# Antibody contacts with the YcgL domain-containing protein SAMN02583745_02404

The target, from Gammaproteobacteria: MIVYVYRSLKREDLYLYLNKKDDFSGVPSELMTIFGKPIFSLVFDLNKKTKLARVDINAVRSSINELGYYLQLPPKPENLLGHKVSF

The starting Fv, numbered sequentially along each chain: VH: EVQLVQSGAEVKKPGESLKISCKGSGYNFTLYFMHWVRQAPGQRLEWMGSINARTGKPAYNQKFKDRFVFSLDTSVSTAYLQISSLKAEDTAVYYCARLPPFLSSYWGQGTTVTVSS VL: DIQMTQSPSSVSASVGDRVTITCSASQGVSDFVNWYQQKPGKAPKLLIYHASWLDSGVPSRFSGSGSGTDFTLTISSLQPEDFATYYCQYTHVALATFGGGTKLEIK

The predicted pose of the binder on its target:
Amino acid sequence: MIVYVYRSLKREDLYLYLNKKDDFSGVPSELMTIFGKPIFSLVFDLNKKTKLARVDINAVRSSINELGYYLQLPPKPENLLGHKVSF
Amino acid sequence: EVQLVQSGAEVKKPGESLKISCKGSGYNFTLYFMHWVRQAPGQRLEWMGSINARTGKPAYNQKFKDRFVFSLDTSVSTAYLQISSLKAEDTAVYYCARLPPFLSSYWGQGTTVTVSS
Amino acid sequence: DIQMTQSPSSVSASVGDRVTITCSASQGVSDFVNWYQQKPGKAPKLLIYHASWLDSGVPSRFSGSGSGTDFTLTISSLQPEDFATYYCQYTHVALATFGGGTKLEIK
């Protein structure tokens, strides 16, 4: 399974995983509004990875199989520079 | 805005059947799962299962495999829960919900079902 | 099948108290845990999603933490309107499981 990863220009540490490059048609419009402009980051074969740093591989596979995408949220809200971020 | 509107309360006798509707609006109905949740009087929330609104493929909690059927009519953005061979223990409030794979949740108002002799 | 074990089953506390509710998964669930508030006769209301993210409009006195198997919901200063039952929930894609609930009573 080839996976294309996009980062959000609008929000730090927010990533969108697709099984078809540049095909956002299966992603809800309300999620794309929150995500903002997607910036292509990397491509990899999910079946050749045994682990990912911040991602459950089985969760990514099931999400892509059932929905056509996976959204990786930041690990937790942080108060960077005195600001609290809510998604 | 996202809304889930369920059909009205039902009073039934044991052995009868019913079909609860859940109409979604304000979002693309086919891009999400619809979940069904039961709550008997004074009891905890119980997940019954879900249906993929794009594919129509259901997933059932093992407890609810026999008498409970999920279905869809995507032309009217509506999910259905059918319960057959009703028992007194089916007395509960039944919710439909769009649960967050990655977004907020939205819940129907609940459908109260009373099964009594 | 994933089981969510929630404790305590009930708690009685005063306005202004700090309240902590815990939830344990029978296996690793990453961050796929949500917390709900339910008042009598109402549908559940989402408070926390993805373990620690506050839903829109939820007061900042609510917070969530944890990952993997052990999760907590904290109310830092209890208010009168916080009288409710609270549920943790695992959910990912097609699947969901609720904890047993915690009834919060205000003295």
């Amino acid at each position: 399974m080839i996976v294309y990863v996009y980062r959000s220009l609008k929000r730090e540490d927010l990533y969108l995983y697709l099984n078809k490059k540049d095909d956002f048609s299966g992603v809800p419009s309300e999620l794309m509004t929150i995500f903002g402009k997607p910036i292509f980051s990397l491509v990899f074969d999910l079946n050749k990875k045994t682990k990912l740093a911040r991602v459950d591989i089985n969760a990514v596979r099931s999400s892509i199989n059932e929905l056509g995408y996976y959204l990786q949220l930041p690990p937790k809200p942080e108060n960077l520079l005195g600001h609290k971020v809510s998604f | 805005e996202v809304q889930l509107v369920q059909s009205g309360a039902e009073v039934k006798k044991p052995g009868e059947s019913l079909k609860i509707s859940c109409k979604g609006s304000g979002y693309n109905f086919t891009l999400y799962f619809m979940h069904w949740v039961r709550q008997a009087p004074g009891q905890r929330l119980e997940w019954m299962g879900s249906i993929n609104a794009r594919t129509g493929k259901p997933a059932y909690n093992q407890k609810f495999k026999d008498r409970f059927v999920f279905s869809l009519d995507t032309s009217v953005s509506t999910a259905y829960l059918q319960i057959s061979s009703l028992k007194a223990e089916d007395t509960a409030v039944y919710y439909c919900a769009r649960l967050p794979p990655f977004l907020s949740s939205y819940w129907g108002q609940g459908t109260t079902v009373t099964v009594s002799s | 099948d994933i089981q969510m074990t929630q404790s305590p089953s009930s708690v009685s506390a005063s306005v202004g108290d700090r309240v902590t509710i815990t939830c344990s998964a029978s296996q690793g669930v990453s961050d796929f845990v949500n917390w709900y508030q339910q008042k009598p006769g109402k549908a559940p209301k989402l408070l926390i999603y993805h373990a620690s993210w506050l839903d829109s409009g939820v007061p900042s006195r609510f917070s969530g933490s944890g990952s993997g198997t052990d999760f907590t919901l904290t109310i830092s200063s209890l208010q009168p309107e916080d009288f409710a039952t609270y549920y943790c929930q695992y959910t990912h894609v097609a699947l969901a499981t609720f904890g047993g609930g915690t009834k919060l009573e205000i003295k």

All structures and effects described here are computed, and real binding may differ.

## The helix around target Glu66 and the light-chain flank

Heavy p.Phe33Pro + heavy p.Asn52Gly + light p.Tyr49Phe is predicted to render the binder far less potent than the starting template. Pro33 keeps the contact with target Leu67 but leaves Glu66, Gly52 cannot replace the asparagine's hydrogen bonds to Glu66, and the salt bridge from heavy Lys57 disappears. Light Phe49 also loses the hydrogen bond to the target's Phe87 backbone, so blame cannot be assigned to one substitution.

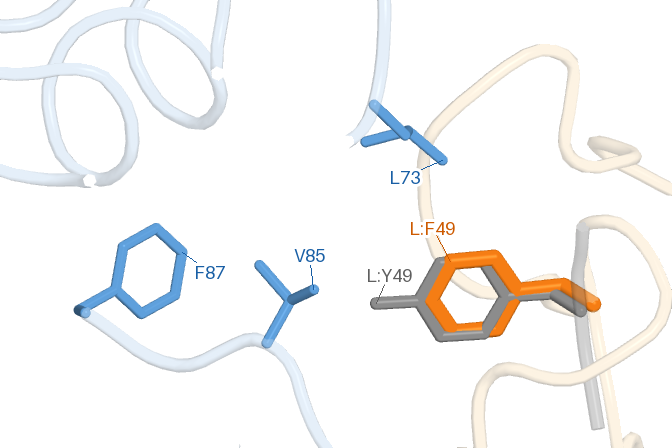
Light p.Tyr49Phe beside target Leu73, Val85 and Phe87, with the old side chain gray, the new one orange and target residues blue. Here and below, any dashes link polar atoms that lie close in one sampled model; the description keeps to bonds found in a majority of the models.

By the model's reckoning, the light p.Trp53Tyr mutant binds about as well as the template. Tyrosine keeps the hydrogen bond to the target's Pro74 backbone and still lies against Pro77, Val85 and Phe87. A smaller aromatic ring seems sufficient, but tryptophan stays.

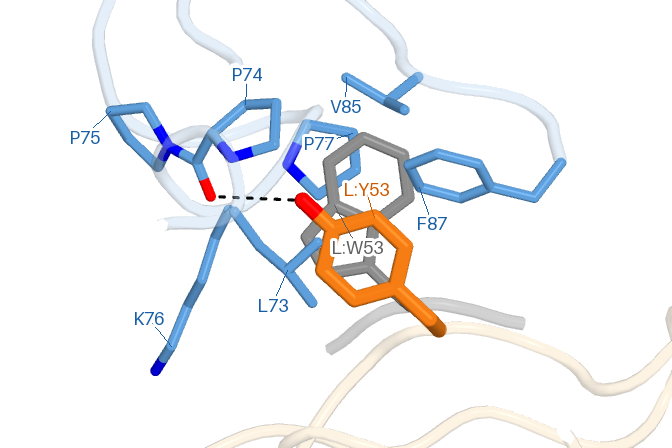
Light p.Trp53Tyr with target Leu73 to Pro77, Val85 and Phe87.

Incorporating light p.Val93His is expected to reduce affinity sharply. Valine rests against target Ser63 and Glu66; histidine also reaches Ser62 and Leu67 and hydrogen-bonds to Glu66. However, the binder shifts, heavy Lys57 loses its salt bridge and heavy Phe102 leaves target Tyr69 and Tyr70. The ring is probably too bulky here.

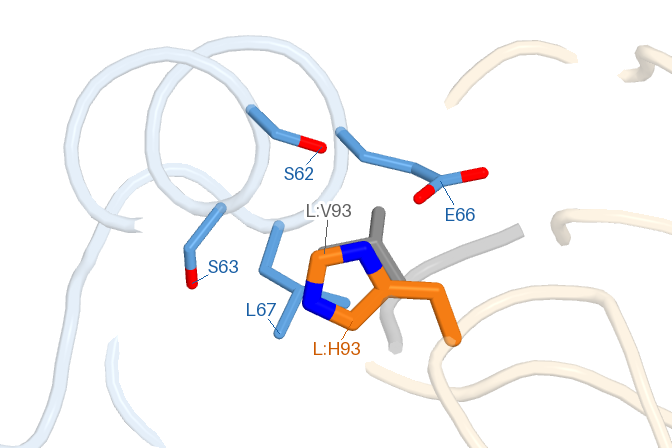
Light p.Val93His with target Ser62, Ser63, Glu66 and Leu67.

Heavy p.Phe33His + heavy p.Arg54Lys + light p.His92Phe renders the binder far less potent in the prediction, with no reliable placement on the target. Phenylalanine cannot make the side-chain hydrogen bonds available to light His92, which bonds to target Ser62 and the Ala59 backbone. That is a plausible cause, though untested alone.

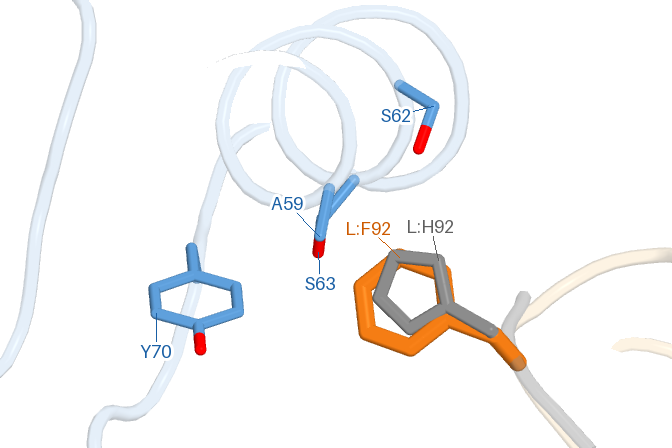
Light p.His92Phe, laid onto the earlier design's pose, with target Ala59, Ser62, Ser63 and Tyr70.

## The strand at target Tyr69 to Leu71 and its surroundings

The model rates heavy p.Phe33His + heavy p.Met34Ile + heavy p.Phe102Trp a stronger binder, and this mutant becomes the template. Trp102 keeps phenylalanine's contacts with target Tyr69, Tyr70 and Leu71, extends to Leu67 and Leu73, and hydrogen-bonds to the Leu71 backbone, as its indole NH allows. His33 trades contact with Leu67 for a hydrogen bond to Glu66, while position 34 stays off the target. Both new bonds may help, but their shares are unknown.

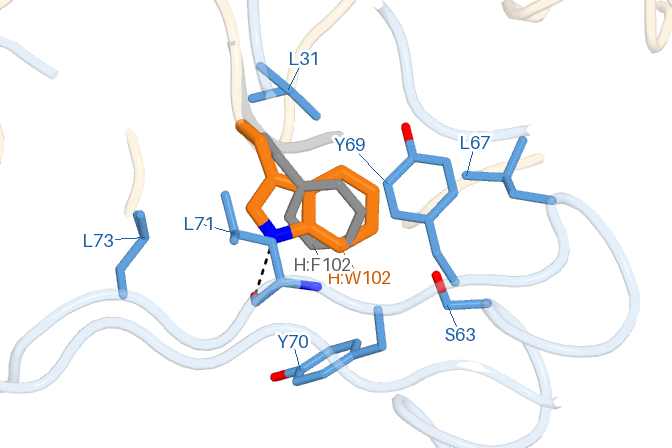
Heavy p.Phe102Trp with target Leu31, Leu67, Tyr69 to Leu71 and Leu73.

Incorporating light p.Phe32Leu should, by prediction, cut affinity steeply. The phenyl ring sits against target Ala59, which leucine only grazes, and light Tyr49 loses its hold on target Phe87. A flat ring may fill this space better than a branched chain.

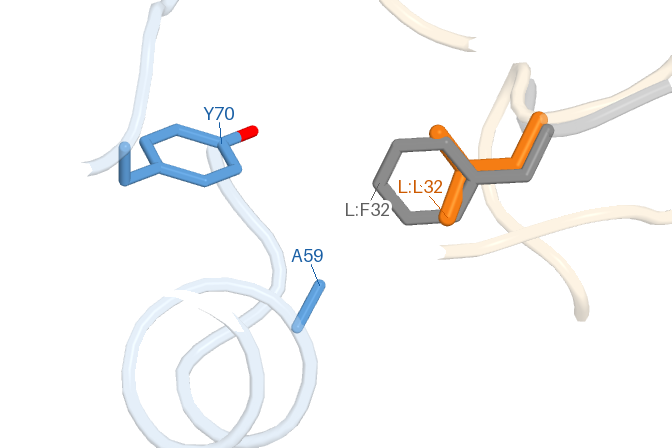
Light p.Phe32Leu with target Ala59 and Tyr70.

Heavy p.Arg98Met + light p.Phe32Met + light p.Tyr49Arg leaves the binder far less potent in the model, and its position becomes uncertain. The mutant removes the charge that pairs with target Glu30 and the rings that meet Ala59 and Phe87. Any of these losses could matter.

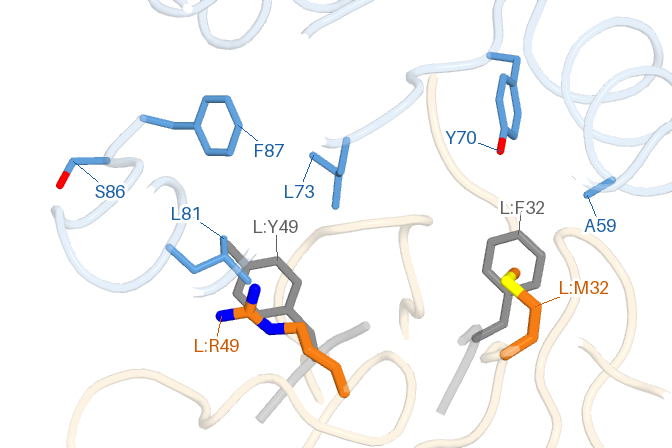
Light p.Tyr49Arg + light p.Phe32Met with target Ala59, Tyr70, Leu73 and Phe87.

By the model's estimate, heavy p.Leu31Phe + light p.Leu54His + light p.Ser56Arg binds on a par with the template and is not kept. Phe31 adds target Val27 to leucine's contacts with Gly26 and Pro28. Light position 54 loses a backbone hydrogen bond to target Ser86, and both new light residues merely skim the target's tail. These edges appear tolerant, unless gains and losses cancel.

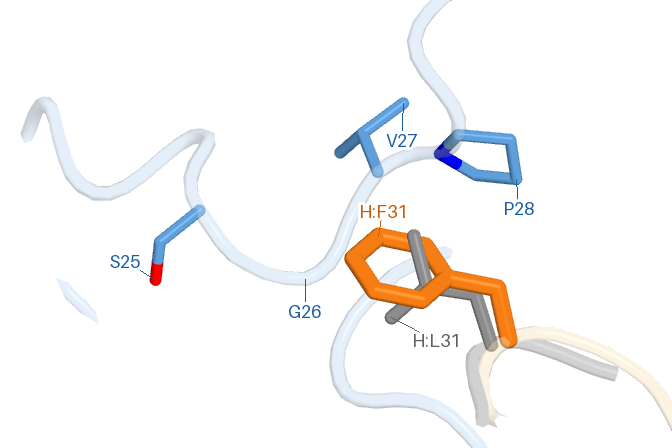
Heavy p.Leu31Phe with target Ser25 to Pro28.

Incorporating light p.Phe32Tyr is predicted to leave affinity about unchanged, so phenylalanine stays. The ring still meets target Ala59 and adds a hydrogen bond to Tyr70, while light Tyr49 loses some contact with Phe87. Set beside leucine, this suggests that the ring matters more than the hydroxyl.

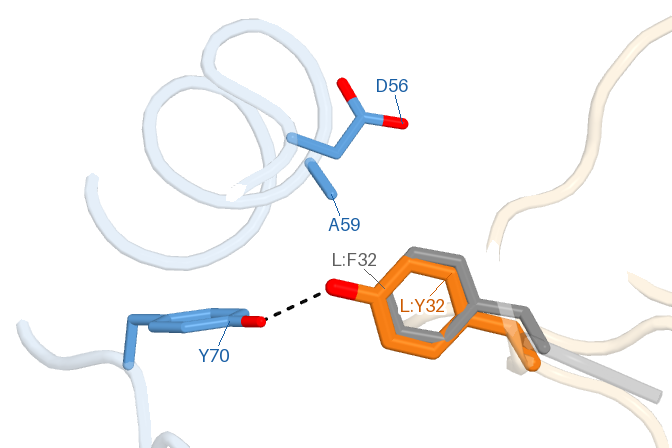
Light p.Phe32Tyr with target Asp56, Ala59 and Tyr70.

## Heavy CDR3 near target Pro28 to Leu31

Heavy p.Leu103Ala renders the binder neither more nor less potent in the model and is not adopted. Alanine gives up leucine's contacts with target Glu30 and Leu31. Heavy Trp102 picks up Pro28, Glu30 and Ile34 at the expense of Leu67, Tyr69 and Tyr70, which may compensate.

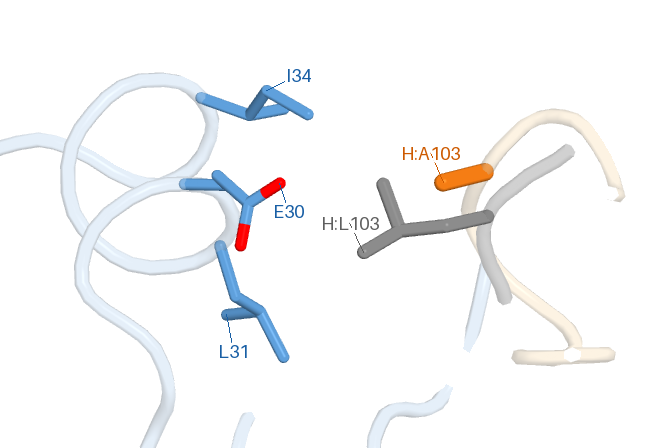
Heavy p.Leu103Ala with target Glu30, Leu31 and Ile34.

By the model's reckoning, the heavy p.Pro100His mutant is a stronger binder, and it becomes the template. Proline makes no lasting target contact, whereas histidine hydrogen-bonds to target Tyr69. Nearby contacts rearrange: heavy Leu103 reaches target Pro28 and light Ala94 reaches Glu66, while light Phe32 leaves Ala59. Giving the tyrosine a polar partner probably explains the gain, though removing proline may also relax the loop.

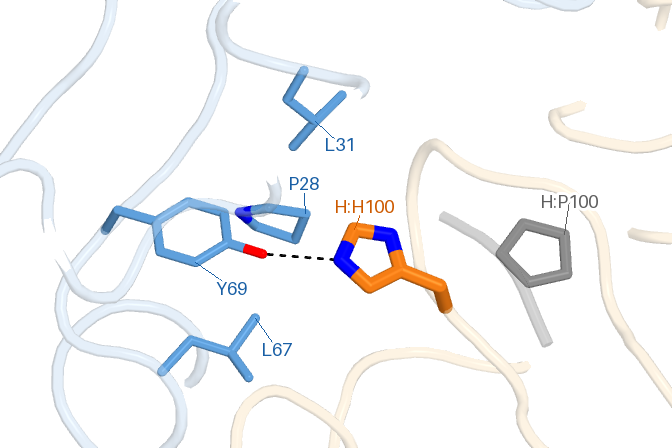
Heavy p.Pro100His with target Pro28, Leu31, Leu67 and Tyr69.

## Heavy CDR2 and the outer loops

Incorporating heavy p.Pro58Thr is not expected to alter affinity appreciably, and proline stays. Neither residue engages the target. Heavy Arg54 loses its hydrogen bond to the target's Glu66 backbone, which therefore seems dispensable by itself.

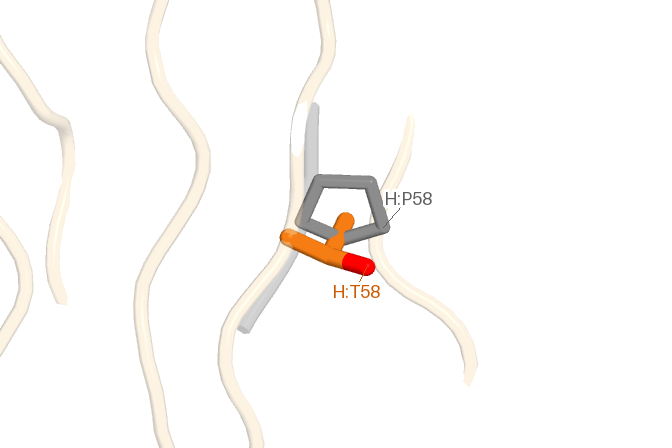
Heavy p.Pro58Thr, with no target residue near enough to draw.

Heavy p.Asn52Ser + heavy p.Arg54Lys + heavy p.Leu103Phe is predicted to make the binder much less potent. The shorter Ser52 loses asparagine's hydrogen bonds to target Glu66, and Lys54 bonds to the backbone of Leu67 instead of Glu66. Phe103 keeps target Pro28 and Leu31 but leaves Glu30. The weakened hold on Glu66 is a likely cause, though not isolated.

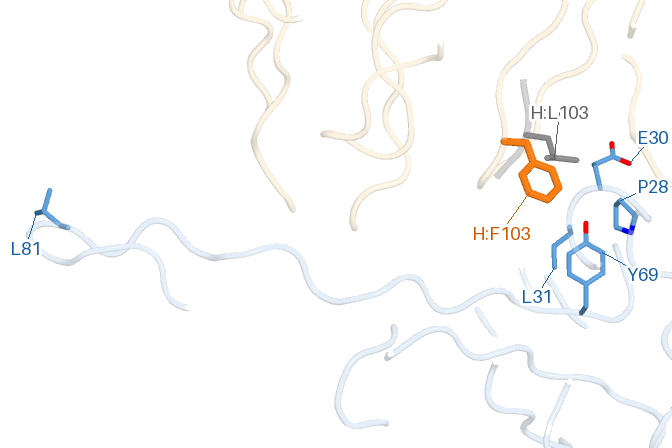
Heavy p.Leu103Phe with target Pro28, Glu30, Leu31 and Tyr69.

The model judges heavy p.Asn52Arg + light p.Ser30Thr + light p.Leu54Arg a weaker binder than the template. Heavy Arg52 bonds only to the backbone of target Glu66, forming no salt bridge, and heavy His33 and Arg54 lose their bonds to that residue. Light Thr30 gains contact with target Asp56, while light Arg54 stays clear. The fit around Glu66 seems to count for more than added positive charge.

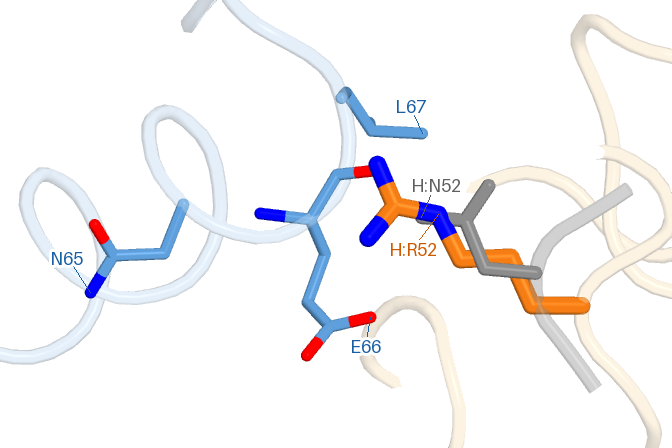
Heavy p.Asn52Arg with target Asn65, Glu66 and Leu67.

Incorporating light p.Ser56Asp leaves predicted affinity much as it was, and serine stays. Neither side chain holds a steady contact, so the new negative charge apparently finds no partner.

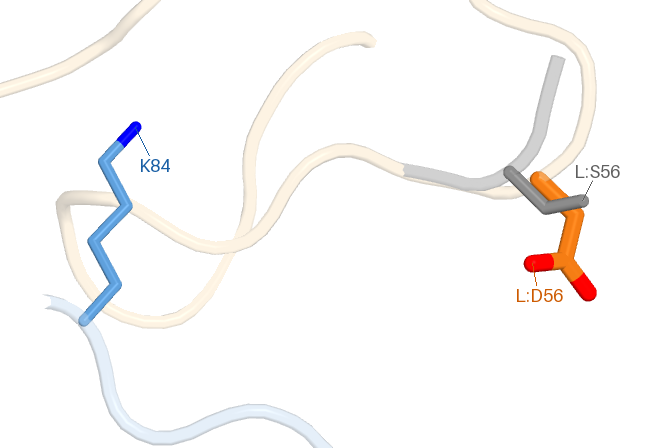
Light p.Ser56Asp with target Lys84.

## The heavy loops across the target's helix and strand

Heavy p.Leu31Tyr + heavy p.Asn52Arg + heavy p.Trp102Val renders the binder far less potent, as modelled, and shifts it on the target. Val102 still touches target Leu71 and Leu73 but loses Tyr69, Tyr70 and the backbone hydrogen bond. Arg52 again forms no bond to the Glu66 side chain, and position 31 trades target Gly26 for Pro28. Both the strand and helix contacts suffer, so the cause may be shared.

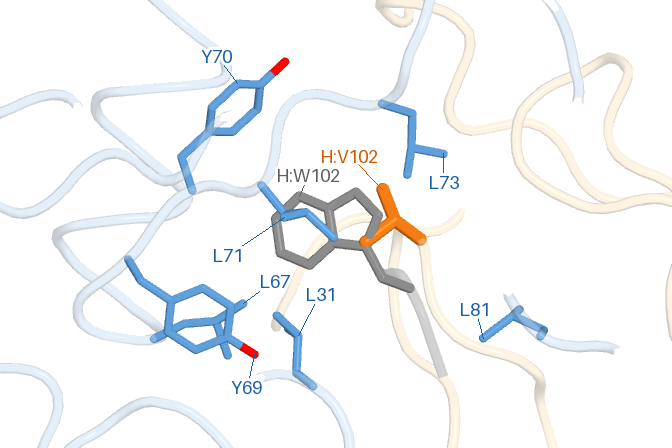
Heavy p.Trp102Val with target Leu31, Tyr69 to Leu71 and Leu73.

By the model's reckoning, the heavy p.Trp102Gly mutant is a far weaker binder. All of tryptophan's contacts with target Tyr69 to Leu71 and Leu73 vanish, and the binder shifts. A regained salt bridge between heavy Arg98 and target Glu30 does not compensate. This lone substitution supports the indole's role as an anchor.

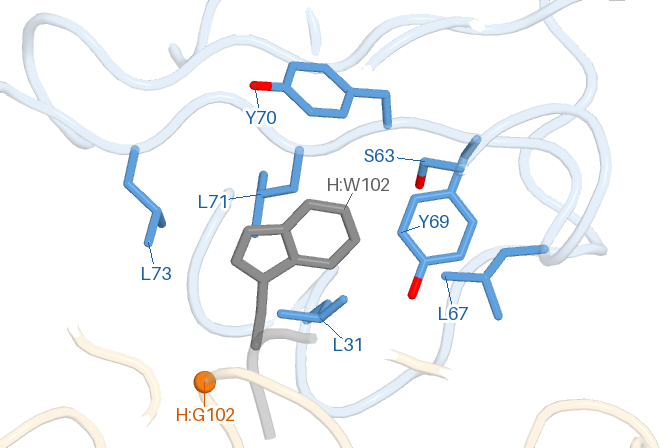
Heavy p.Trp102Gly with target Leu31, Leu67, Tyr69 to Leu71 and Leu73.

## What the target wants

The best design carries heavy p.Phe33His + heavy p.Met34Ile + heavy p.Pro100His + heavy p.Phe102Trp. It is predicted to bind better than the start, with a confidently modelled interface.

Its sequence: VH: EVQLVQSGAEVKKPGESLKISCKGSGYNFTLYHIHWVRQAPGQRLEWMGSINARTGKPAYNQKFKDRFVFSLDTSVSTAYLQISSLKAEDTAVYYCARLHPWLSSYWGQGTTVTVSS VL: DIQMTQSPSSVSASVGDRVTITCSASQGVSDFVNWYQQKPGKAPKLLIYHASWLDSGVPSRFSGSGSGTDFTLTISSLQPEDFATYYCQYTHVALATFGGGTKLEIK

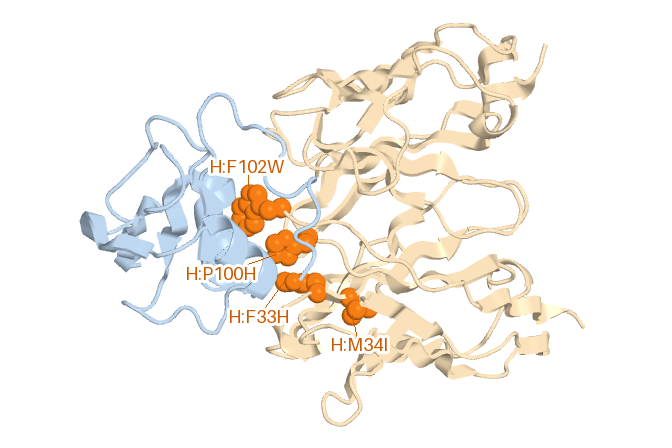
The final complex, with the target pale blue, the binder pale orange and side chains that differ from the start as orange spheres.

The predictions favor a large aromatic residue at heavy 102, preferably tryptophan, lying along target Tyr69 to Leu73 and bonding to the Leu71 backbone. Beside it, histidine at heavy 100 gives Tyr69 a hydrogen-bond partner. Target Glu66 is best served by heavy His33, Asn52 and Lys57 together. Every mutant replacing Asn52 fares worse, although each carries other substitutions.

On the light chain, the predictions favor a compact residue at 93 against the target's helix and an aromatic ring at 32, even though that ring's contact with Ala59 is absent from the final model. More tentatively, they support keeping His92 for its bonds to target Ala59 and Ser62. Light 53 accepts tryptophan or tyrosine, and heavy 58, heavy 103 and light 56 each tolerate a change without predicted benefit.

The changes to avoid are shrinking heavy 102, crowding light 93, removing the ring at light 32 and disturbing the hydrogen bonds around target Glu66.